# Mutating a minibinder against a Triticinae dirigent protein

The target was a dirigent protein from Triticinae, possibly a single domain of it.

Target sequence: MLNMASHLTSASLATLLAAGMATVLFASAAHGVGTQGAPKHLHFYMHDSSTGPKPTTVLIANGTGQPLKGSGGSARFGDTMVMDDRLTEGPTPASRVVGRAQGFYVTASQGDPAVLLTMNVLLADGPYNGSSLAVMGRNNVMMPERELAVVGGTGVFRMATGYVLWKTASWREGSAVLELDAFVYVSPAAAGA

Starting binder sequence: RRRFRAYFDGADDADRLAYLKQYFSDDELDDLYDELDDKGYTDDDKDSILGAYIIMFARPRRR

Folding the sequences together gives this model.
């Protein structure tokens, strides 16, 4: 019995491999966790609409660059959108409101259908009420799940790091419900303060 | 090879398809669908990707 994958902890390893992580198999997985404890996991739905009487995402500047391949001619390099979306516990509009996602995105790729997105995730309910996450990353819409970085935060999330997994749960017309899973490593300095 | 209509064969897909056709030609939808099939994505993943296209890119250009 010389392989961590074959020990009685094989179920833990299989779970980590199924989730795409090799945690303690060898040094590379351990480096990914860092020196902090397990990340905080926040899960919520983000409600986005670019149409209708009360849009939450609005084009504020037309890009002057090339049309994006595969966009039907409706998007250009440099297009800039601003957004202010409700966050809810469940996928339906009537679900309990847990916060807001506020920011902007820019079509900052000349070749891919991808945007640079940055937003504040403001928590307004639950154990993190009043705190926020600063989220930034490249959102390539040709991927079924996109990853954005947690680059900081406020309140209990001061100096936080981590990542957000982002996917479209449902859509109709110009509206979508996005499912977000944030994995947040709280700074020891902020936690200890 | 797979036509985008096979993706939209559910009971309420007509409105969603009509919305896509406001922004994409049939040829563009076929090309996108073929690209997604080449990547081996599930039907649910392809639906998610189409939604992301609409939200991020399908909007009026009027100034």
């Amino acid at each position: 019995m010389l392989n961590m994958a074959s020990h009685l902890t094989s179920a833990s390893l299989a779970t980590l491999l199924a989730a795409g992580m090799a945690t303690v198999l060898f040094a590379s997985a351990a480096h990914g966790v860092g020196t902090q404890g397990a990340p905080k996991h926040l899960h919520f739905y983000m409600h986005d609409s670019s149409t209708g009487p009360k849009p939450t995402t609005v084009l504020i500047a037309n890009g002057t660059g090339q049309p994006l391949k595969g966009s039907g001619g409706s998007a250009r390099f440099g297009d800039t959108m601003v957004m202010d979306d409700r966050l809810t516990e469940g996928p339906t509009p009537a679900s309990r409101v847990v916060g807001r996602a506020q920011g902007f995105y820019v079509t900052a790729s000349q070749g891919d259908p991808a945007v640079l997105l940055t937003m504040n995730v403001l928590l307004a309910d639950g154990p993190y009420n009043g705190s926020s996450l600063a989220v930034m990353g490249r959102n390539n819409v040709m991927m079924p799940e996109r990853e954005l970085a947690v680059v900081g935060g406020t309140g209990v999330f001061r100096m936080a790091t981590g990542y957000v997994l982002w996917k479209t749960a449902s859509w109709r017309e110009g509206s979508a419900v996005l499912e977000l899973d944030a994995f947040v490593y709280v700074s020891p300095a902020a936690a200890g303060a | 090879r797979r036509r985008f209509r096979a993706y939209f064969d559910g009971a309420d897909d007509a409105d969603r398809l009509a919305y896509l056709k406001q922004y994409f030609s049939d040829d563009e939808l076929d090309d996108l669908y073929d690209e997604l099939d080449d990547k081996g994505y599930t039907d649910d993943d392809k639906d998610s990707i189409l939604g992301a296209y609409i939200i991020m890119f399908a909007r009026p250009r009027r100034r």

All structures and changes in binding were computed by a predictive model, not measured.

## Candidate 1: A52S

Binder Ala52, in helix 4, rested against target Val141. The predicted call for A52S was flat binding, so the parent sequence was kept. Serine held that contact and added hydrogen bonds to target Arg146 and Thr168. These may only have repaid the cost of stripping water from the hydroxyl.

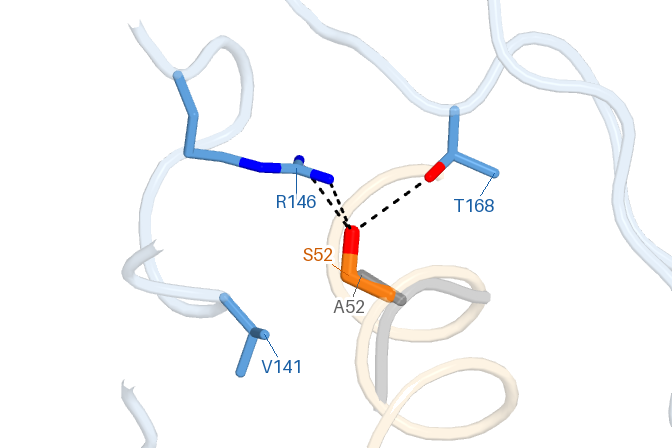
A52S near target Val141, Arg146 and Thr168, with the old side chain gray, the new one orange and target residues blue. In every panel, a dashed line is a polar contact in that particular model; only those that persist from model to model count as bonds in the text.

## Candidate 2: R61H

Binder loop residue Arg61 formed a salt bridge with target Asp79, hydrogen-bonded to the target's Ser74 backbone, and touched its Asn62 and Arg76. R61H was expected to leave the complex about as strong as before and was not kept. Histidine merely grazed target Leu59. Losing the salt bridge may have been offset by removing a positive charge from beside target Arg76.

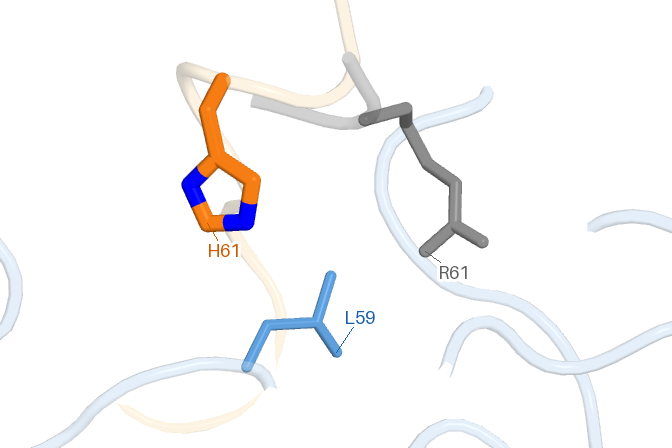
R61H near target Leu59, with the old binder laid onto the new pose.

## Candidate 3: D45F and L50G

In binder helix 4, Asp45 lay against target Pro144 and Leu50 against target Trp171. Per the model, these mutations probably lowered affinity sharply, and they were dropped. No reliable binding pose emerged. Glycine removes a hydrophobic side chain and tends to loosen helices, while phenylalanine might have crowded the proline, but the two effects could not be separated.

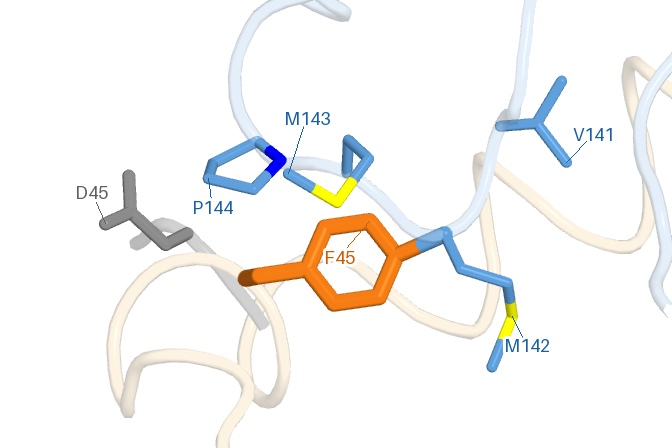
D45F near target Val141, Met142, Met143 and Pro144.

## Candidate 4: Y41V

Binder loop residue Tyr41 touched target Pro144 and hydrogen-bonded to the backbone of target Met142. Computationally, the binder carrying Y41V bound comparably to the parent sequence, which stayed in place. Valine made no lasting target contact, while binder Glu28 gained a hydrogen bond to the target's Gly72 backbone. The tyrosine's contacts appeared dispensable here.

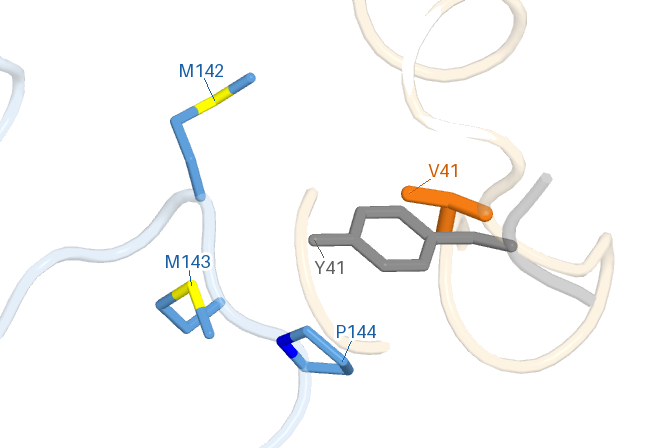
Y41V near target Met142, Met143 and Pro144.

## Candidate 5: R16F and F57E

Binder Arg16, in helix 2, leaned on target Trp171. Binder Phe57, in helix 4, nestled among target Leu68, Ala75, Pro113, Val115 and Val141, with a backbone hydrogen bond to target Ser74. The pair was classified as strongly affinity-reducing in the prediction and was discarded. The model could not place the binder with confidence. A carboxylate in such nonpolar surroundings was a plausible cause, though R16F may have contributed.

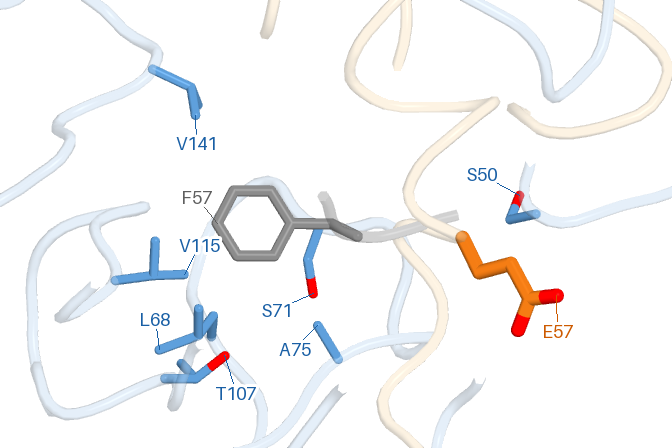
F57E near target Ser50, Leu68, Ser71, Ala75, Thr107, Val115 and Val141, with the variant laid onto the earlier design's pose.

## Candidate 6: P60I

Binder loop residue Pro60 only brushed target Leu59. When P60I was modeled, the stability of the complex was essentially unaffected, and the parent sequence remained. Isoleucine reached target Leu59 and Asp79, and binder Arg62 gained hydrogen bonds to target Asn62 and Ser74. Contacts so near the binder's end may have been too mobile to add much.

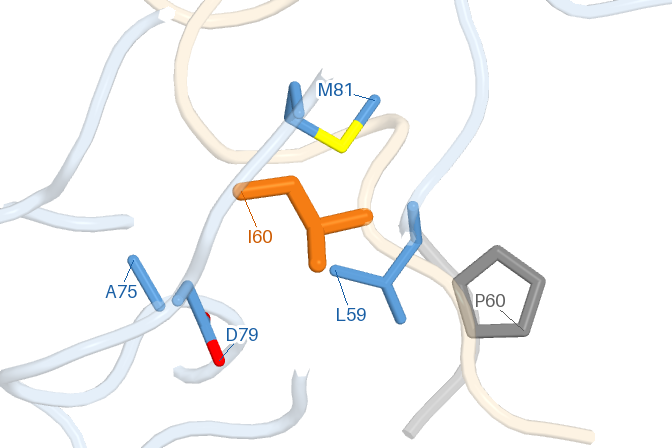
P60I near target Leu59, Ala75, Asp79 and Met81, with the old binder laid onto the new pose.

## Candidate 7: Y53E

Binder Tyr53, in helix 4, covered target Pro113, Val141 and Met142. For Y53E, the computed call was no real change in binding, and it was not adopted. Glutamate retained only the Val141 contact. New hydrogen bonds from binder Arg16 to target Trp171, and from binder Ser48 to target Pro144 and Thr168, may have compensated for the missing ring.

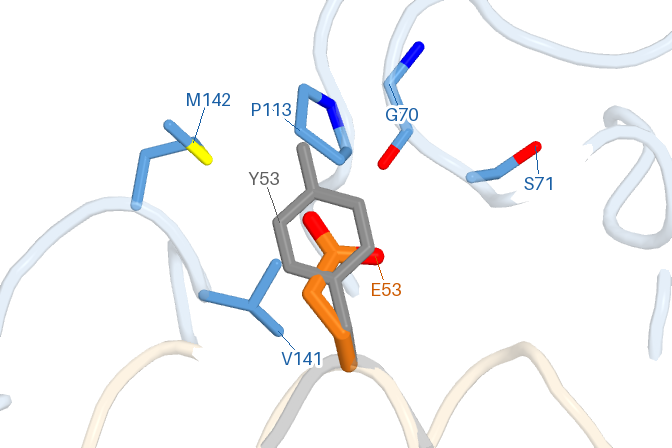
Y53E near target Gly70, Ser71, Pro113, Val141 and Met142.

## Candidate 8: S48A

Binder Ser48, in helix 4, sat against target Thr168 and hydrogen-bonded to its backbone. S48A was expected to leave the complex largely unchanged, so the parent sequence stood. Alanine preserved the packing without the hydrogen bond, suggesting that a small side chain sufficed.

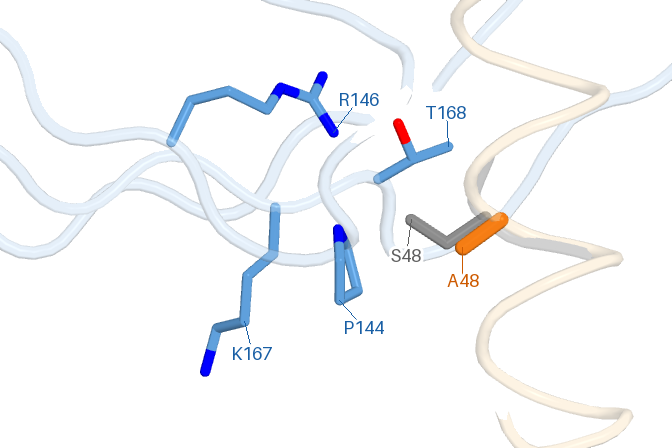
S48A near target Pro144, Arg146, Lys167 and Thr168.

## Candidate 9: A14K and A58R

Binder Ala14, in helix 2, had no persistent target contact, and Ala58, in helix 4, skimmed target Ser74. Per the model, the pair probably did little to affinity, and neither mutation was kept. Binder Lys14 stayed clear of the target. Binder Arg58 formed a salt bridge with target Asp48, hydrogen-bonded to target Ser50 and Tyr105, and touched target Thr57 and Met81. Desolvating and immobilizing a long charged side chain may have canceled these gains.

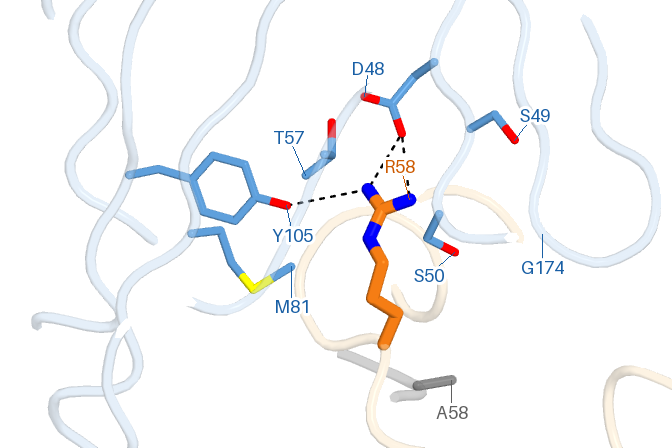
A58R near target Asp48, Ser49, Ser50, Thr57, Met81, Tyr105 and Gly174.

## Candidate 10: E35L

Binder Glu35, in helix 3, lay alongside target Met142. Computationally, the E35L binder bound about as well as the parent sequence and did not replace it. Leucine touched the same methionine, and binder Tyr53 gained a hydrogen bond to the target's Gly70 backbone. The site may have been too exposed to reward extra hydrophobicity.

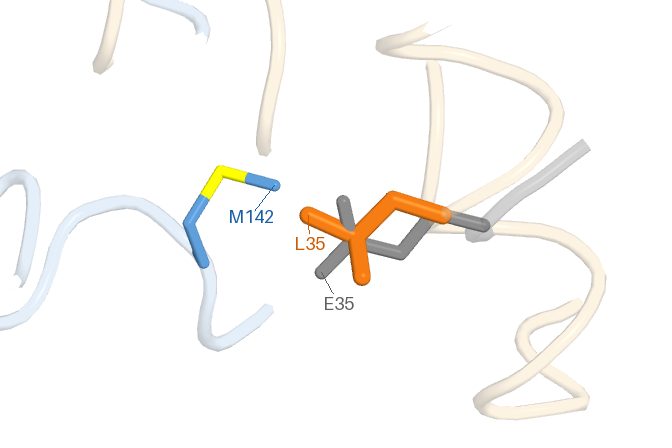
E35L near target Met142.

## Candidate 11: I55N

Binder Ile55, in helix 4, contacted target Ser175 and Ala176. The prediction classed I55N as affinity-neutral, and it was set aside. Asparagine still touched target Ala176 and added a hydrogen bond to target Asp48. This partly polar patch seemed to accept a hydrogen bond in exchange for some packing.

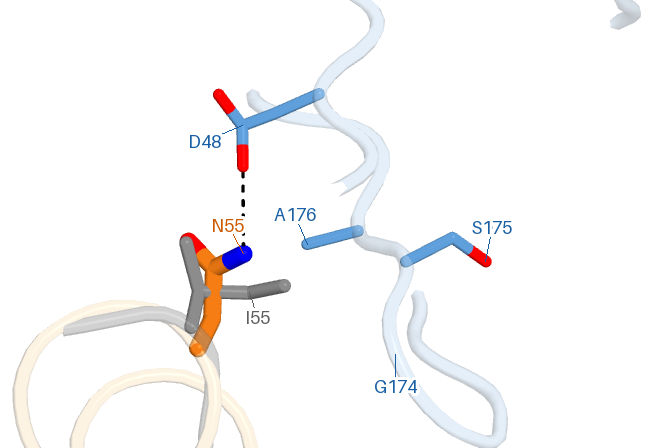
I55N near target Asp48, Gly174, Ser175 and Ala176.

## Candidate 12: I49L and G51F

In binder helix 4, Ile49 fitted against target Met142, Met143 and Pro144, while Gly51 just reached target Thr168 and Trp171. When both mutations were modeled, the complex was severely destabilized, so the parent sequence was retained. No dependable pose was found. A phenyl ring in place of glycine may have wedged the helix away from the target, although leucine's different branching could also have mattered.

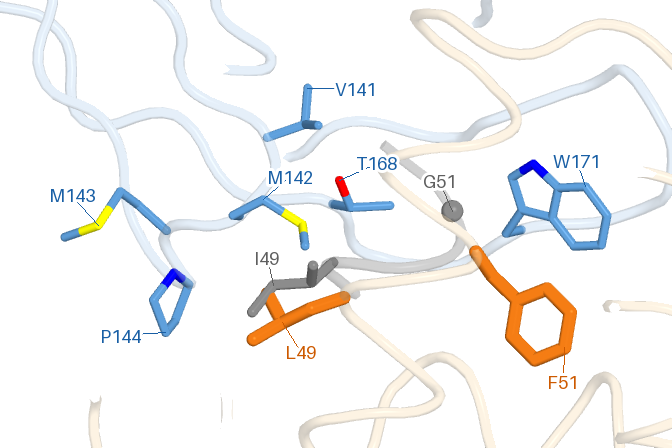
I49L and G51F near target Val141, Met142, Met143, Pro144, Thr168 and Trp171.

## Candidate 13: R16K

Binder Arg16 rested on the indole ring of target Trp171. The predicted call for R16K was that binding went up, and this candidate became the parent sequence. Lysine touched the same tryptophan. Both side chains offer an aliphatic stem and a positive charge that can suit an aromatic face, so the contacts did not explain the gain.

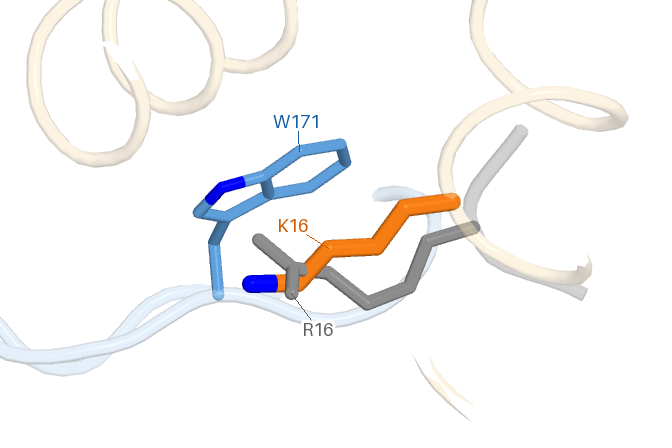
R16K near target Trp171.

## Candidate 14: R2P

Binder Arg2, in the N-terminal loop, had no stable contact with the target. R2P was expected to strengthen the complex and joined R16K in the parent sequence. Proline also stayed off the target. Elsewhere, binder Tyr53 hydrogen-bonded to target Gly70, binder Ile55 reached target Trp171, and binder Met56 reached target Asn139, while other contacts lapsed, including binder Phe57 with target Val115. Any effect was presumably indirect, perhaps through a stiffer terminus.

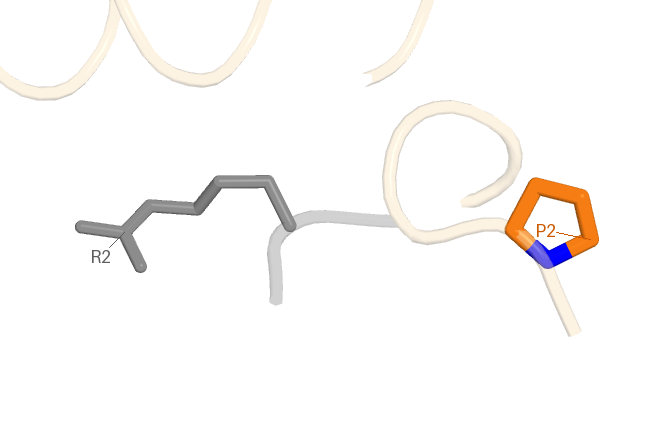
R2P, with the old binder laid onto the new pose and no target residue close enough to draw.

## Candidate 15: Q22E

Binder Gln22, in helix 2, did not consistently touch the target. Per the model, Q22E probably lowered affinity, and it was rejected. Glutamate made no contact either, but binder Ile54 and Ile55 both lost touch with target Trp171 as other contacts shifted. Adding negative charge to an already acidic binder may have disturbed its helices, though no direct contact accounted for the decline.

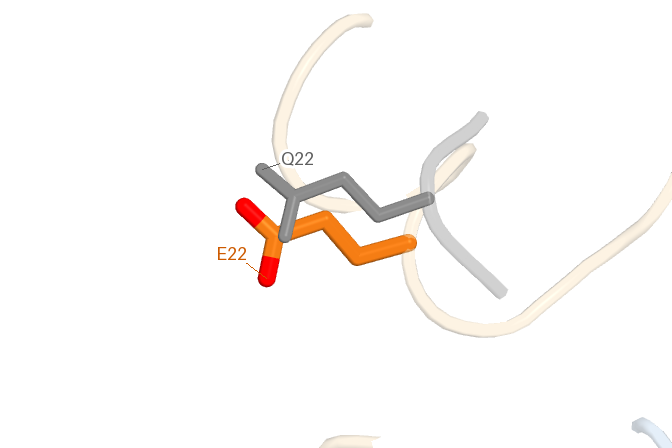
Q22E, with no target residue close enough to draw.

## Candidate 16: Y19F, S48D and R62Q

Binder Tyr19, in helix 2, touched target Glu173. Binder Ser48 packed against and hydrogen-bonded to target Thr168, and binder loop residue Arg62 had no regular partner. Computationally, the triple mutant bound far less favorably than the parent sequence and was not carried forward.

Binder Phe19 touched target Glu173 and Gly174, binder Asp48 met target Thr168 without the hydrogen bond, and binder Gln62 remained free. Since S48A had lost that bond harmlessly, a partly buried charge at binder position 48 was a likelier explanation, but no mutation was tested alone.

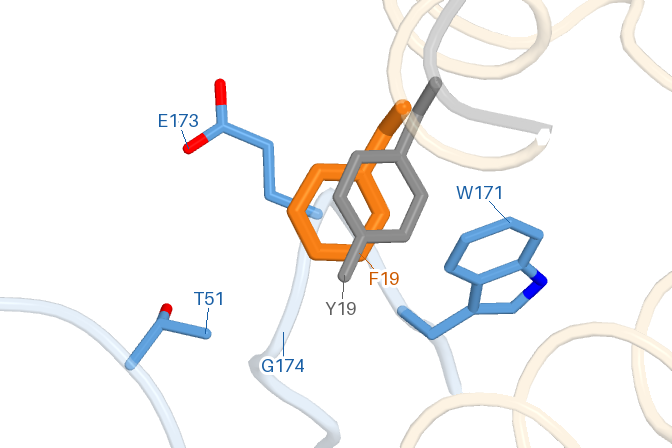
Y19F near target Thr51, Trp171, Glu173 and Gly174.

## Candidate 17: L20T and Y41F

Binder Leu20, in helix 2, contacted target Trp171, and binder Tyr41 now touched only target Pro144. The pair was classified as affinity-enhancing in the prediction, and both mutations entered the parent sequence.

Binder Thr20 scarcely reached the tryptophan, while Phe41 kept the proline contact. Binder Tyr53, Phe57 and Arg59 gained contacts with target Ser71, Val141 and Ser74, respectively. The binder may have settled into a better fit, but neither mutation could be credited individually.

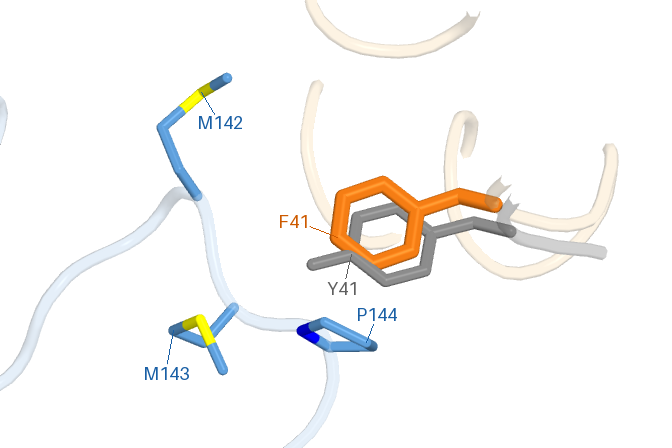
Y41F near target Met142, Met143 and Pro144.

## Candidate 18: F41Y, F57L and R62Q

Binder Phe41 lay on target Pro144, binder Phe57 contacted target Leu68, Ser71, Thr107, Pro113 and Val141, and binder Arg62 was unengaged. When the three mutations were modeled, the complex was stabilized, and all were kept.

The pose shifted. The restored binder Tyr41 still touched target Pro144, while binder Leu57 met only target Gly70. Binder Gln62 packed against target Leu59 and Ile60 and formed backbone-mediated hydrogen bonds with target Leu59 and Asn62. Binder Tyr23 paired its backbone with those of target Ser71 and Gly72, while binder Glu35 and Leu36 left target Met142. The smaller, still nonpolar leucine may have allowed this rearrangement, but its share was unresolved. R62Q had also appeared in candidate 16, so it did not guarantee a gain.

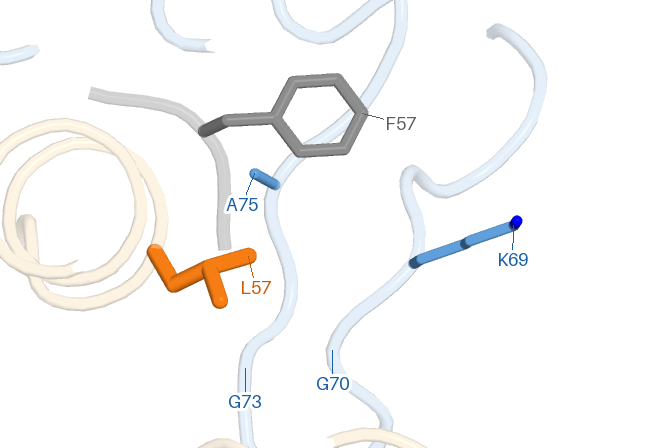
F57L near target Lys69, Gly70, Gly73 and Ala75, with the old binder laid onto the new pose.

## The resulting design

Candidate 18 was the best overall, carrying R2P, R16K, L20T, F57L and R62Q. It had a confidently modeled interface and was predicted to bind far better than the starting design.

Final binder sequence: RPRFRAYFDGADDADKLAYTKQYFSDDELDDLYDELDDKGYTDDDKDSILGAYIIMLARPRQR

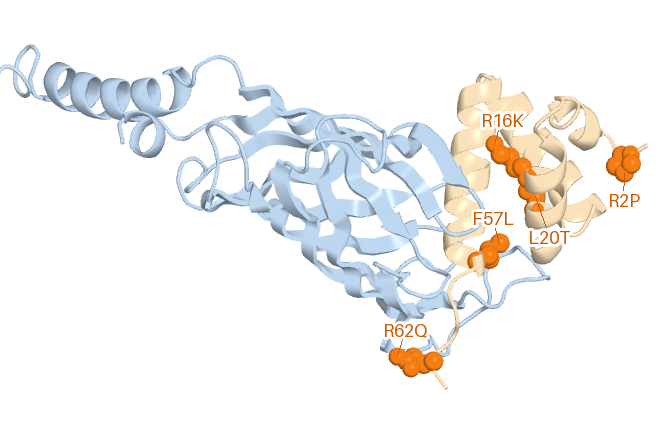
The whole final complex, with the target pale blue, the binder pale orange and side chains that differ from the start as orange spheres.

## What the predictions favored

The predictions favored an interface centered on binder helix 4. Its Ile49, Ala52 and Tyr53 supplied largely nonpolar packing along the target's Val141 to Pro144 stretch, while Met56 met target Leu68, Pro113 and Ala114. Target Trp171 was surrounded by hydrophobic binder Leu50 and Ile54, hydrogen-bonding Asp47, and Lys16, which was preferred to arginine.

Around this center, binder Tyr23, Phe24, Glu28 and Leu57 engaged the target's Gly70 to Gly72 loop through packing and hydrogen bonds. The binder's polar tail, through Arg59, Arg61 and Gln62, hydrogen-bonded to target Tyr105, Ser74 and Leu59. Small side chains suited binder positions 48 and 52, whereas positions 35, 41, 53, 55, 60 and 61 tolerated quite different chemistry. Extra hydrogen bonds or salt bridges often brought no predicted benefit.

The predictions argued against glutamate at binder position 22. They also cautioned against acidic residues at binder positions 48 and 57, bulk at 45 and 51, and glycine at 50, although each of these was tested only alongside other mutations.